# Fitting a minibinder to an Exiguobacterium protein

A surface that mixes hydrocarbon with charged groups poses an awkward chemical problem. Covering it means displacing water, which is favorable over greasy side chains but costly around charges left without a partner. Such a site lies on our target, a pyridoxamine 5'-phosphate oxidase putative domain-containing protein from Exiguobacterium. All structures and binding outcomes here are computer predictions, with nothing measured.

Target sequence, possibly a single domain: MANKVEHRLSEQQMKALTDLPLVFLITHDQSKSWPITHAISWVYAKDETTIRFAIEADSLLVKTLADHPVFTLIFFADQSTYSLTCTDVAAWETTARLPLKVALYEGQIKEVRDILFYGAAVSDRPRVYKTYDEAAAMQLDQQIQDILKG

Starting minibinder, 73 residues: GYLEDLYERLAEGFVLSREERRDYAKYYLEEYGDLSEEEIDEIADDAVERDDENRFSPTGIFIAYLKYKRENQ

Predicted starting complex, target first:
Amino acid sequence: MANKVEHRLSEQQMKALTDLPLVFLITHDQSKSWPITHAISWVYAKDETTIRFAIEADSLLVKTLADHPVFTLIFFADQSTYSLTCTDVAAWETTARLPLKVALYEGQIKEVRDILFYGAAVSDRPRVYKTYDEAAAMQLDQQIQDILKG
Amino acid sequence: GYLEDLYERLAEGFVLSREERRDYAKYYLEEYGDLSEEEIDEIADDAVERDDENRFSPTGIFIAYLKYKRENQ
Repeated sequence: MANKVEHRLSEQQMKALTDLPLVFLITHDQSKSWPITHAISWVYAKDETTIRFAIEADSLLVKTLADHPVFTLIFFADQSTYSLTCTDVAAWETTARLPLKVALYEGQIKEVRDILFYGAAVSDRPRVYKTYDEAAAMQLDQQIQDILKG
Repeated sequence: GYLEDLYERLAEGFVLSREERRDYAKYYLEEYGDLSEEEIDEIADDAVERDDENRFSPTGIFIAYLKYKRENQ
């Protein structure tokens, strides 16, 4: 077990979160005895202690995060797998014009952990590709990325 | 009403029928405010035909809209 607990992202971990990677979002719905999980890519490390992400405004996660403003992300970096946990998660608003309604969140990192088992390394990171219209999907990704960076 | 019921069921993870997905897509596209009825119909049909019914979403509808706008500039 990678046992070191950090309270901020390394430069390489920040880079791994820059280009809309496939990550796994874990939240807690207090009415359930198990975690709620999603795969997302609209994430951004604003700095070493601050994570932003976007979801559809109609997502059930909006209520979940309002009720319990904590999340964990699982992501890949440095030939390993990491978890980060954010508390004090808050919604924020953009002035950017985007017809698609999104909910924007920003959280402060409490913990970053290397969660890969001892004696191994991740050989390849998962990639996703656009299955519908690459140009349109990439246009939306760029708009969201610009919003998250602002 | 009917559209609100569709929204609630979609948000809860229910799979909508093709006709229901088309109605939902038209509702979203109407809210964008820059499309004719013919354009809304065309985009909604494309959105429903192209997306996996299990992952149908407002994001997919917006991507269909962006595709249409790029192709018809």

Every change is made in the binder, and target residues are labelled as such. Each mutant is compared with the parent sequence, meaning the best design up to that point.

## 1. p.Leu66Arg

Problem: Leu66, in helix 4, rests against target Ala136, Gln139 and Leu140. What happens with arginine?

Solution: The mutant is a poorer predicted binder. Arg66 keeps target Gln139 and hydrogen-bonds to target Gln143, but both it and binder Ile63 lose target Ala136 and Leu140. The new bond probably cannot repay that lost packing.

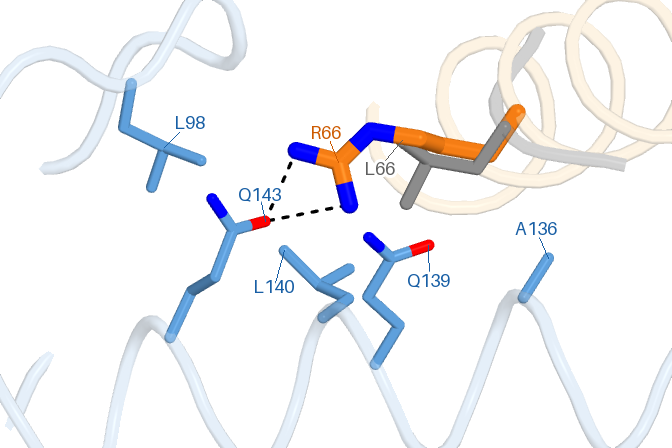
Close-up of p.Leu66Arg, old side chain gray and new orange, with target residues including Ala136, Gln139, Leu140 and Gln143 in blue. Throughout, dashed lines are the polar contacts of just the one model drawn; some don't hold up in repeat predictions, and the text doesn't count them.

## 2. p.Lys67Tyr

Problem: Lys67, in helix 4, lies against target Tyr132 and Asp133. How does an aromatic ring fare?

Solution: Tyrosine gives a poorer predicted binder. It retains target Asp133, but neither it nor binder Ala64 packs against target Tyr132. Removing a positive charge beside an aspartate may also hurt.

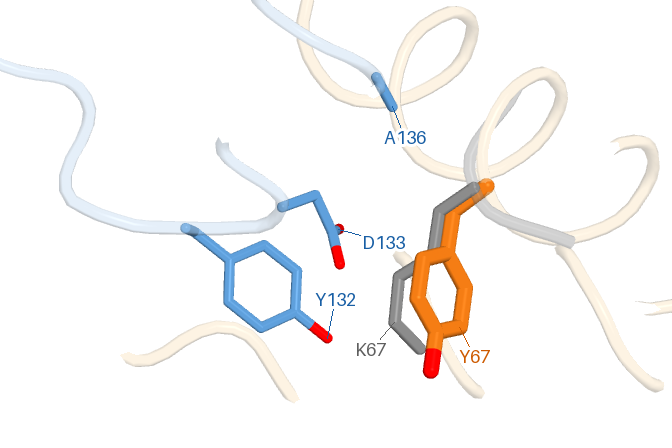
p.Lys67Tyr beside target Tyr132, Asp133 and Ala136.

## 3. p.Gly60Ile and p.Phe62Tyr

Problem: In helix 4, Gly60 grazes target Tyr132, while Phe62 nestles among target Leu98, Pro99, Leu100 and Leu140. What does enlarging both do?

Solution: This is a better predicted binder and becomes the parent sequence. Ile60 meets target Tyr132, while Tyr62 keeps the ring's contacts and adds a hydrogen bond to target Gln143. Either change could account for the gain.

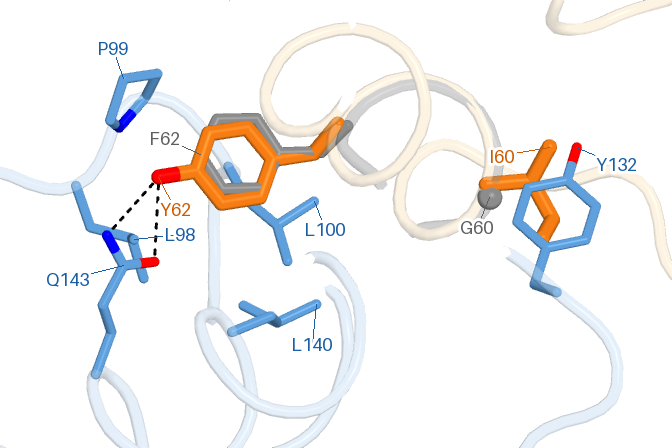
p.Gly60Ile and p.Phe62Tyr with target Leu98, Pro99, Leu100, Tyr132, Leu140 and Gln143.

## 4. p.Tyr62Glu and p.Ile63Val

Problem: Tyr62 covers that leucine-rich patch, and neighboring Ile63 contacts target Tyr132, Ala136, Ala137 and Leu140. How do glutamate and valine compare?

Solution: They make a far poorer predicted binder. Glu62 retains only target Pro99 and Leu140, and Val63 no longer reaches that leucine. Although binder Arg70 gains a hydrogen bond to target Gln139, reduced packing and a charge on a greasy surface likely outweigh it.

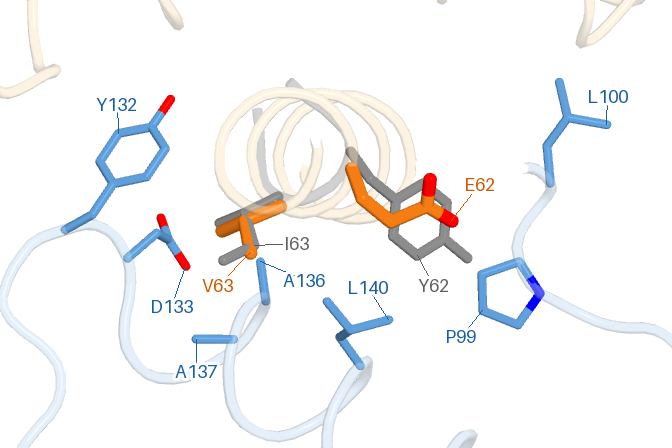
p.Tyr62Glu and p.Ile63Val near target Pro99, Tyr132, Ala136 and Leu140.

## 5. p.Ile63Tyr and p.Lys67His

Problem: Ile63 sits against target Tyr132, Ala136, Ala137 and Leu140, and Lys67 against target Asp133. What if both carry rings?

Solution: The result is a poorer predicted binder. Tyr63 keeps the same neighbors, but His67 scarcely reaches target Asp133, and binder Leu66 loses target Leu140. Crowding, loss of charge or both may be responsible.

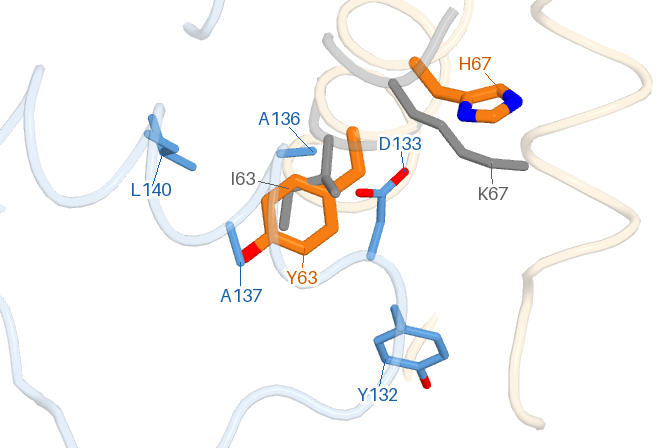
p.Ile63Tyr and p.Lys67His with target Tyr132, Asp133 and Leu140.

## 6. p.Glu12Asp

Problem: Glu12, in helix 1, only brushes target Leu60. Does shortening this acid matter?

Solution: The mutant is a comparable predicted binder, so the parent sequence stays. Asp12 makes the same glancing contact, suggesting a peripheral position.

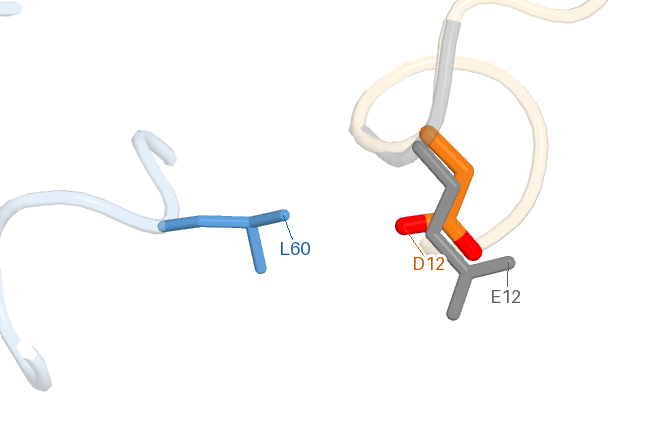
p.Glu12Asp beside target Leu60.

## 7. p.Thr59Trp and p.Ile63Tyr

Problem: Thr59, in helix 4, touches target Trp42 and hydrogen-bonds to target Glu56 through both backbone and side chain. Ile63 contacts target Tyr132, Ala136, Ala137 and Leu140. What do large aromatics do here?

Solution: A far poorer predicted binder emerges, with no reliable placement on the target. Tryptophan lacks threonine's hydroxyl and both replacements need more room, though without a trustworthy structure these explanations are tentative.

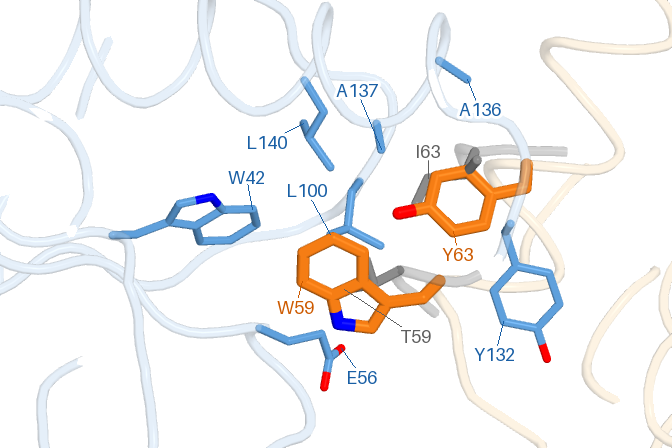
p.Thr59Trp and p.Ile63Tyr with target Trp42, Glu56, Tyr132 and Leu140.

## 8. p.Thr59Met and p.Ile63Val

Problem: Thr59 bonds to target Glu56, and Ile63 reaches target Leu140. What about flexible methionine and compact valine?

Solution: This pair also yields a far poorer predicted binder whose position is uncertain. Both mutants at position 59 remove the hydroxyl, hinting that it matters, but each also alters position 63.

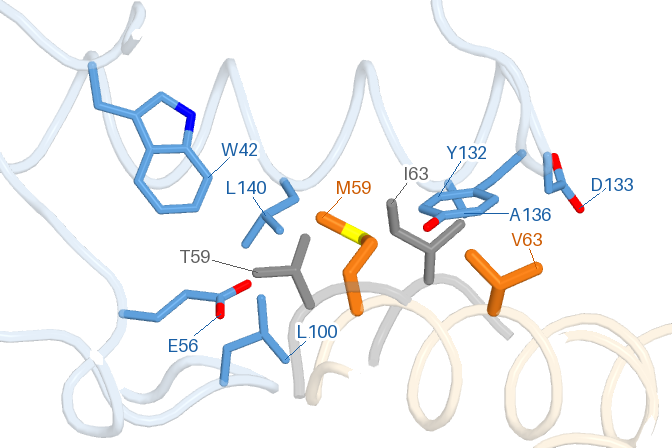
p.Thr59Met and p.Ile63Val with target Trp42, Glu56, Tyr132 and Leu140.

## 9. p.Tyr62Gln

Problem: Tyr62 covers target Leu98, Pro99, Leu100 and Leu140 and bonds to target Gln143. How does a flexible amide compare?

Solution: Glutamine makes a far poorer predicted binder. It merely skims target Leu100, Lys101, Val102 and Leu140. Binder Tyr28 gains contact with target Lys101, while binder Leu66 loses target Ala136. This lone change points to the value of the ring's broad surface.

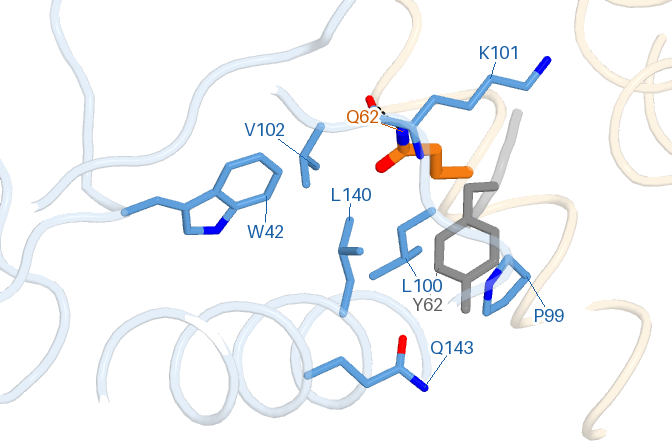
p.Tyr62Gln among target Leu100, Lys101, Val102 and Leu140.

## 10. p.Tyr62Asn

Problem: Tyr62 spans the leucine-rich patch and reaches target Gln143. What happens with a shorter amide?

Solution: Again the mutant is a far poorer predicted binder. Asn62 contacts just target Pro99 and Leu100. Binder Tyr65 picks up target Pro99, and binder Arg70 engages target Ala136 and Gln139, apparently without making up for the ring.

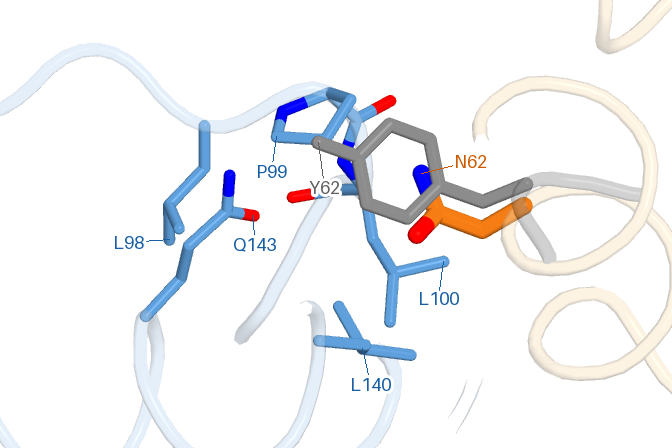
p.Tyr62Asn with target Leu98, Pro99, Leu100, Leu140 and Gln143.

## 11. p.Tyr28Ala and p.Tyr62Leu

Problem: Tyr28, in helix 2, lightly touches target Asp58 and Lys101, while Tyr62 occupies the leucine-rich patch. How do smaller, nonpolar residues fare?

Solution: Together they give a far poorer predicted binder that cannot be placed with confidence. Greasiness alone may be insufficient at position 62, but the change at 28 could share the blame.

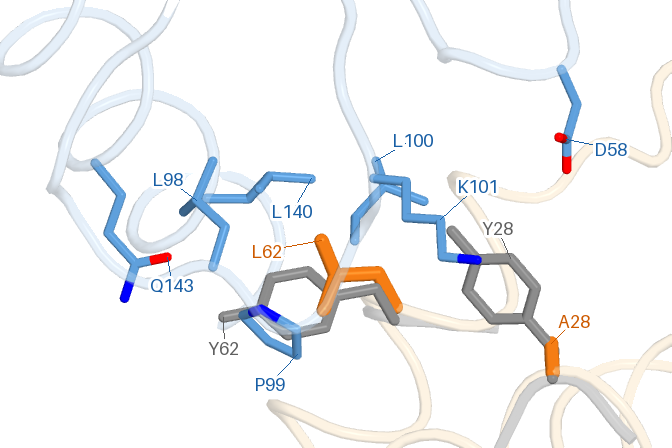
p.Tyr28Ala and p.Tyr62Leu with target Asp58, Leu100, Lys101 and Leu140.

## 12. p.Lys67Asp

Problem: Lys67 lies against target Asp133. What does reversing its charge do?

Solution: The reversal produces a far poorer predicted binder. Asp67 puts a negative charge beside target Asp133, and repulsion probably dominates, even though binder Arg50 gains a salt bridge to that residue.

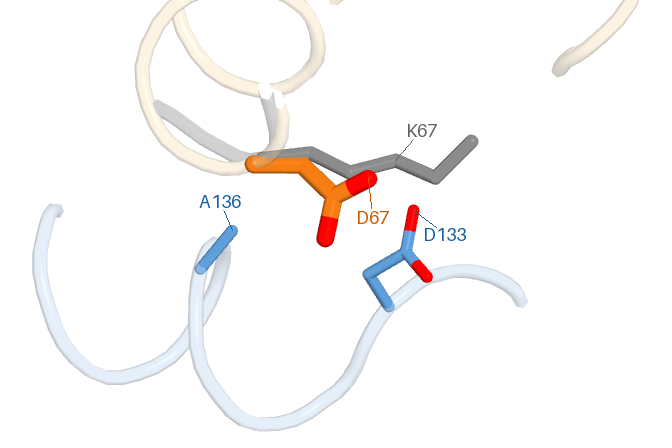
p.Lys67Asp beside target Asp133 and Ala136.

## 13. p.Ile60Thr

Problem: Ile60 leans on target Tyr132. What if it becomes smaller and more polar?

Solution: As a predicted binder, this mutant is about equal to the parent sequence, which is retained. Thr60 has no persistent target contact, so isoleucine's packing seems dispensable.

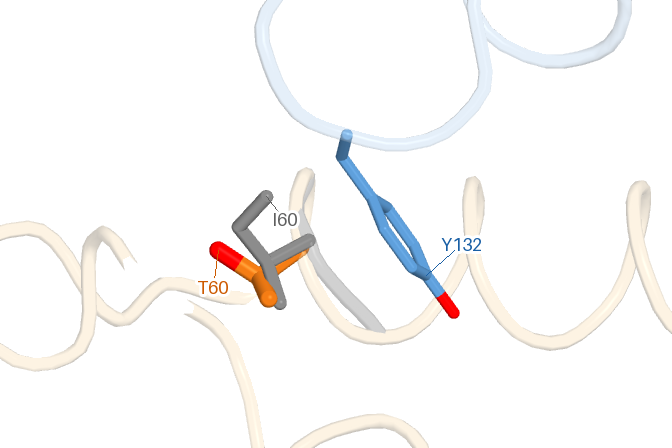
p.Ile60Thr with target Tyr132.

## 14. p.Tyr7Lys and p.Tyr28Arg

Problem: Tyr7, in helix 1, touches target Asp58 and hydrogen-bonds to its backbone. Tyr28 grazes target Asp58 and Lys101. What do positive charges do here?

Solution: They make a better predicted binder, and both changes enter the parent sequence. Lys7 and Arg28 each form a salt bridge with target Asp58. Charge pairing is the likely reason, although their separate contributions are unknown.

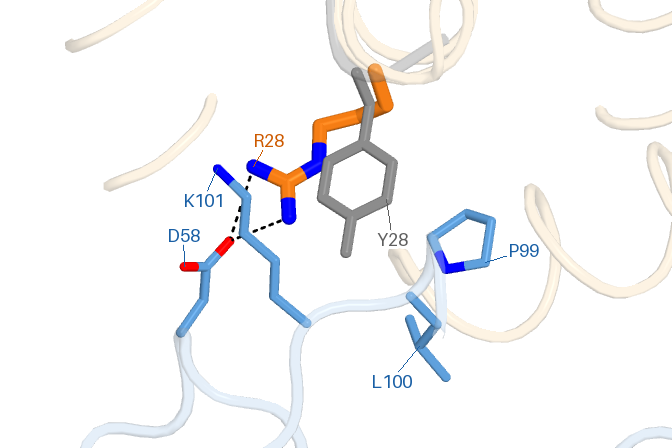
p.Tyr28Arg with target Asp58, Pro99, Leu100 and Lys101.

## 15. p.Ile60Leu

Problem: Ile60 still rests on target Tyr132. Does moving its branch point matter?

Solution: Leucine gives a similar predicted binder and is not carried forward. It touches the same target tyrosine, and the result, like threonine's, suggests a tolerant position.

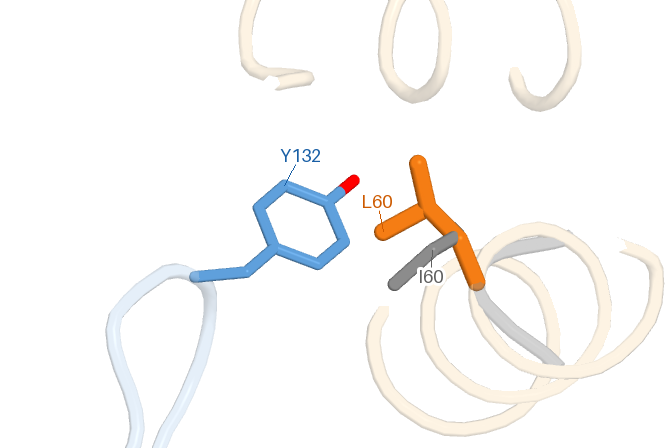
p.Ile60Leu beside target Tyr132.

## 16. p.Asp51Val

Problem: Asp51, in a binder loop, has no lasting contact with the target. What does a small hydrophobic residue do there?

Solution: The mutant is a better predicted binder, and the change is kept. Val51 settles against target Tyr132, which binder Lys67 now contacts too. Valine probably suits the aromatic ring better than a water-loving carboxylate does.

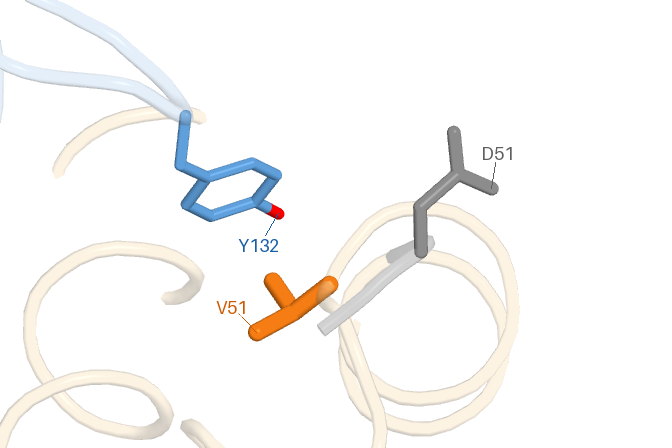
p.Asp51Val beside target Tyr132, with the old binder overlaid on the new pose.

## What this target wants

The best design of the series carries p.Tyr7Lys, p.Tyr28Arg, p.Asp51Val, p.Gly60Ile and p.Phe62Tyr. It is a far better predicted binder than the start, with a confidently modelled interface.

Its sequence: GYLEDLKERLAEGFVLSREERRDYAKYRLEEYGDLSEEEIDEIADDAVERVDENRFSPTIIYIAYLKYKRENQ

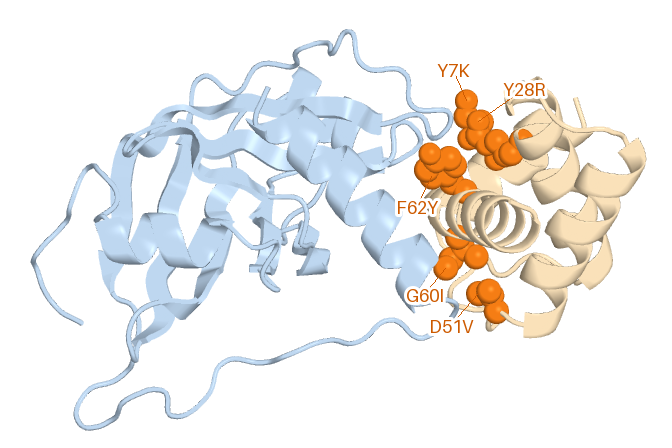
The whole final complex, target pale blue and binder pale orange, with side chains that differ from the start as orange spheres.

The predictions favor an interface built around binder helix 4. Position 62 wants an aromatic ring over the target's leucine-rich patch, with tyrosine also bonding to target Gln143. Aliphatic Ile63 and Leu66 cover target Ala136 and Leu140. Small, hydroxyl-bearing Thr59 pairs with target Glu56, although neither position 59 nor 63 is varied alone.

Around this core, the predictions favor positive side chains at binder positions 7 and 28 facing target Asp58, lysine at 67 beside target Asp133, and valine at 51 against target Tyr132. Binder position 12 accepts either acid, and 60 accepts isoleucine, leucine or threonine.

They disfavor swapping the ring at 62 for a small polar group, placing an acid at 67, or giving up nonpolar packing at 66 in exchange for a hydrogen bond.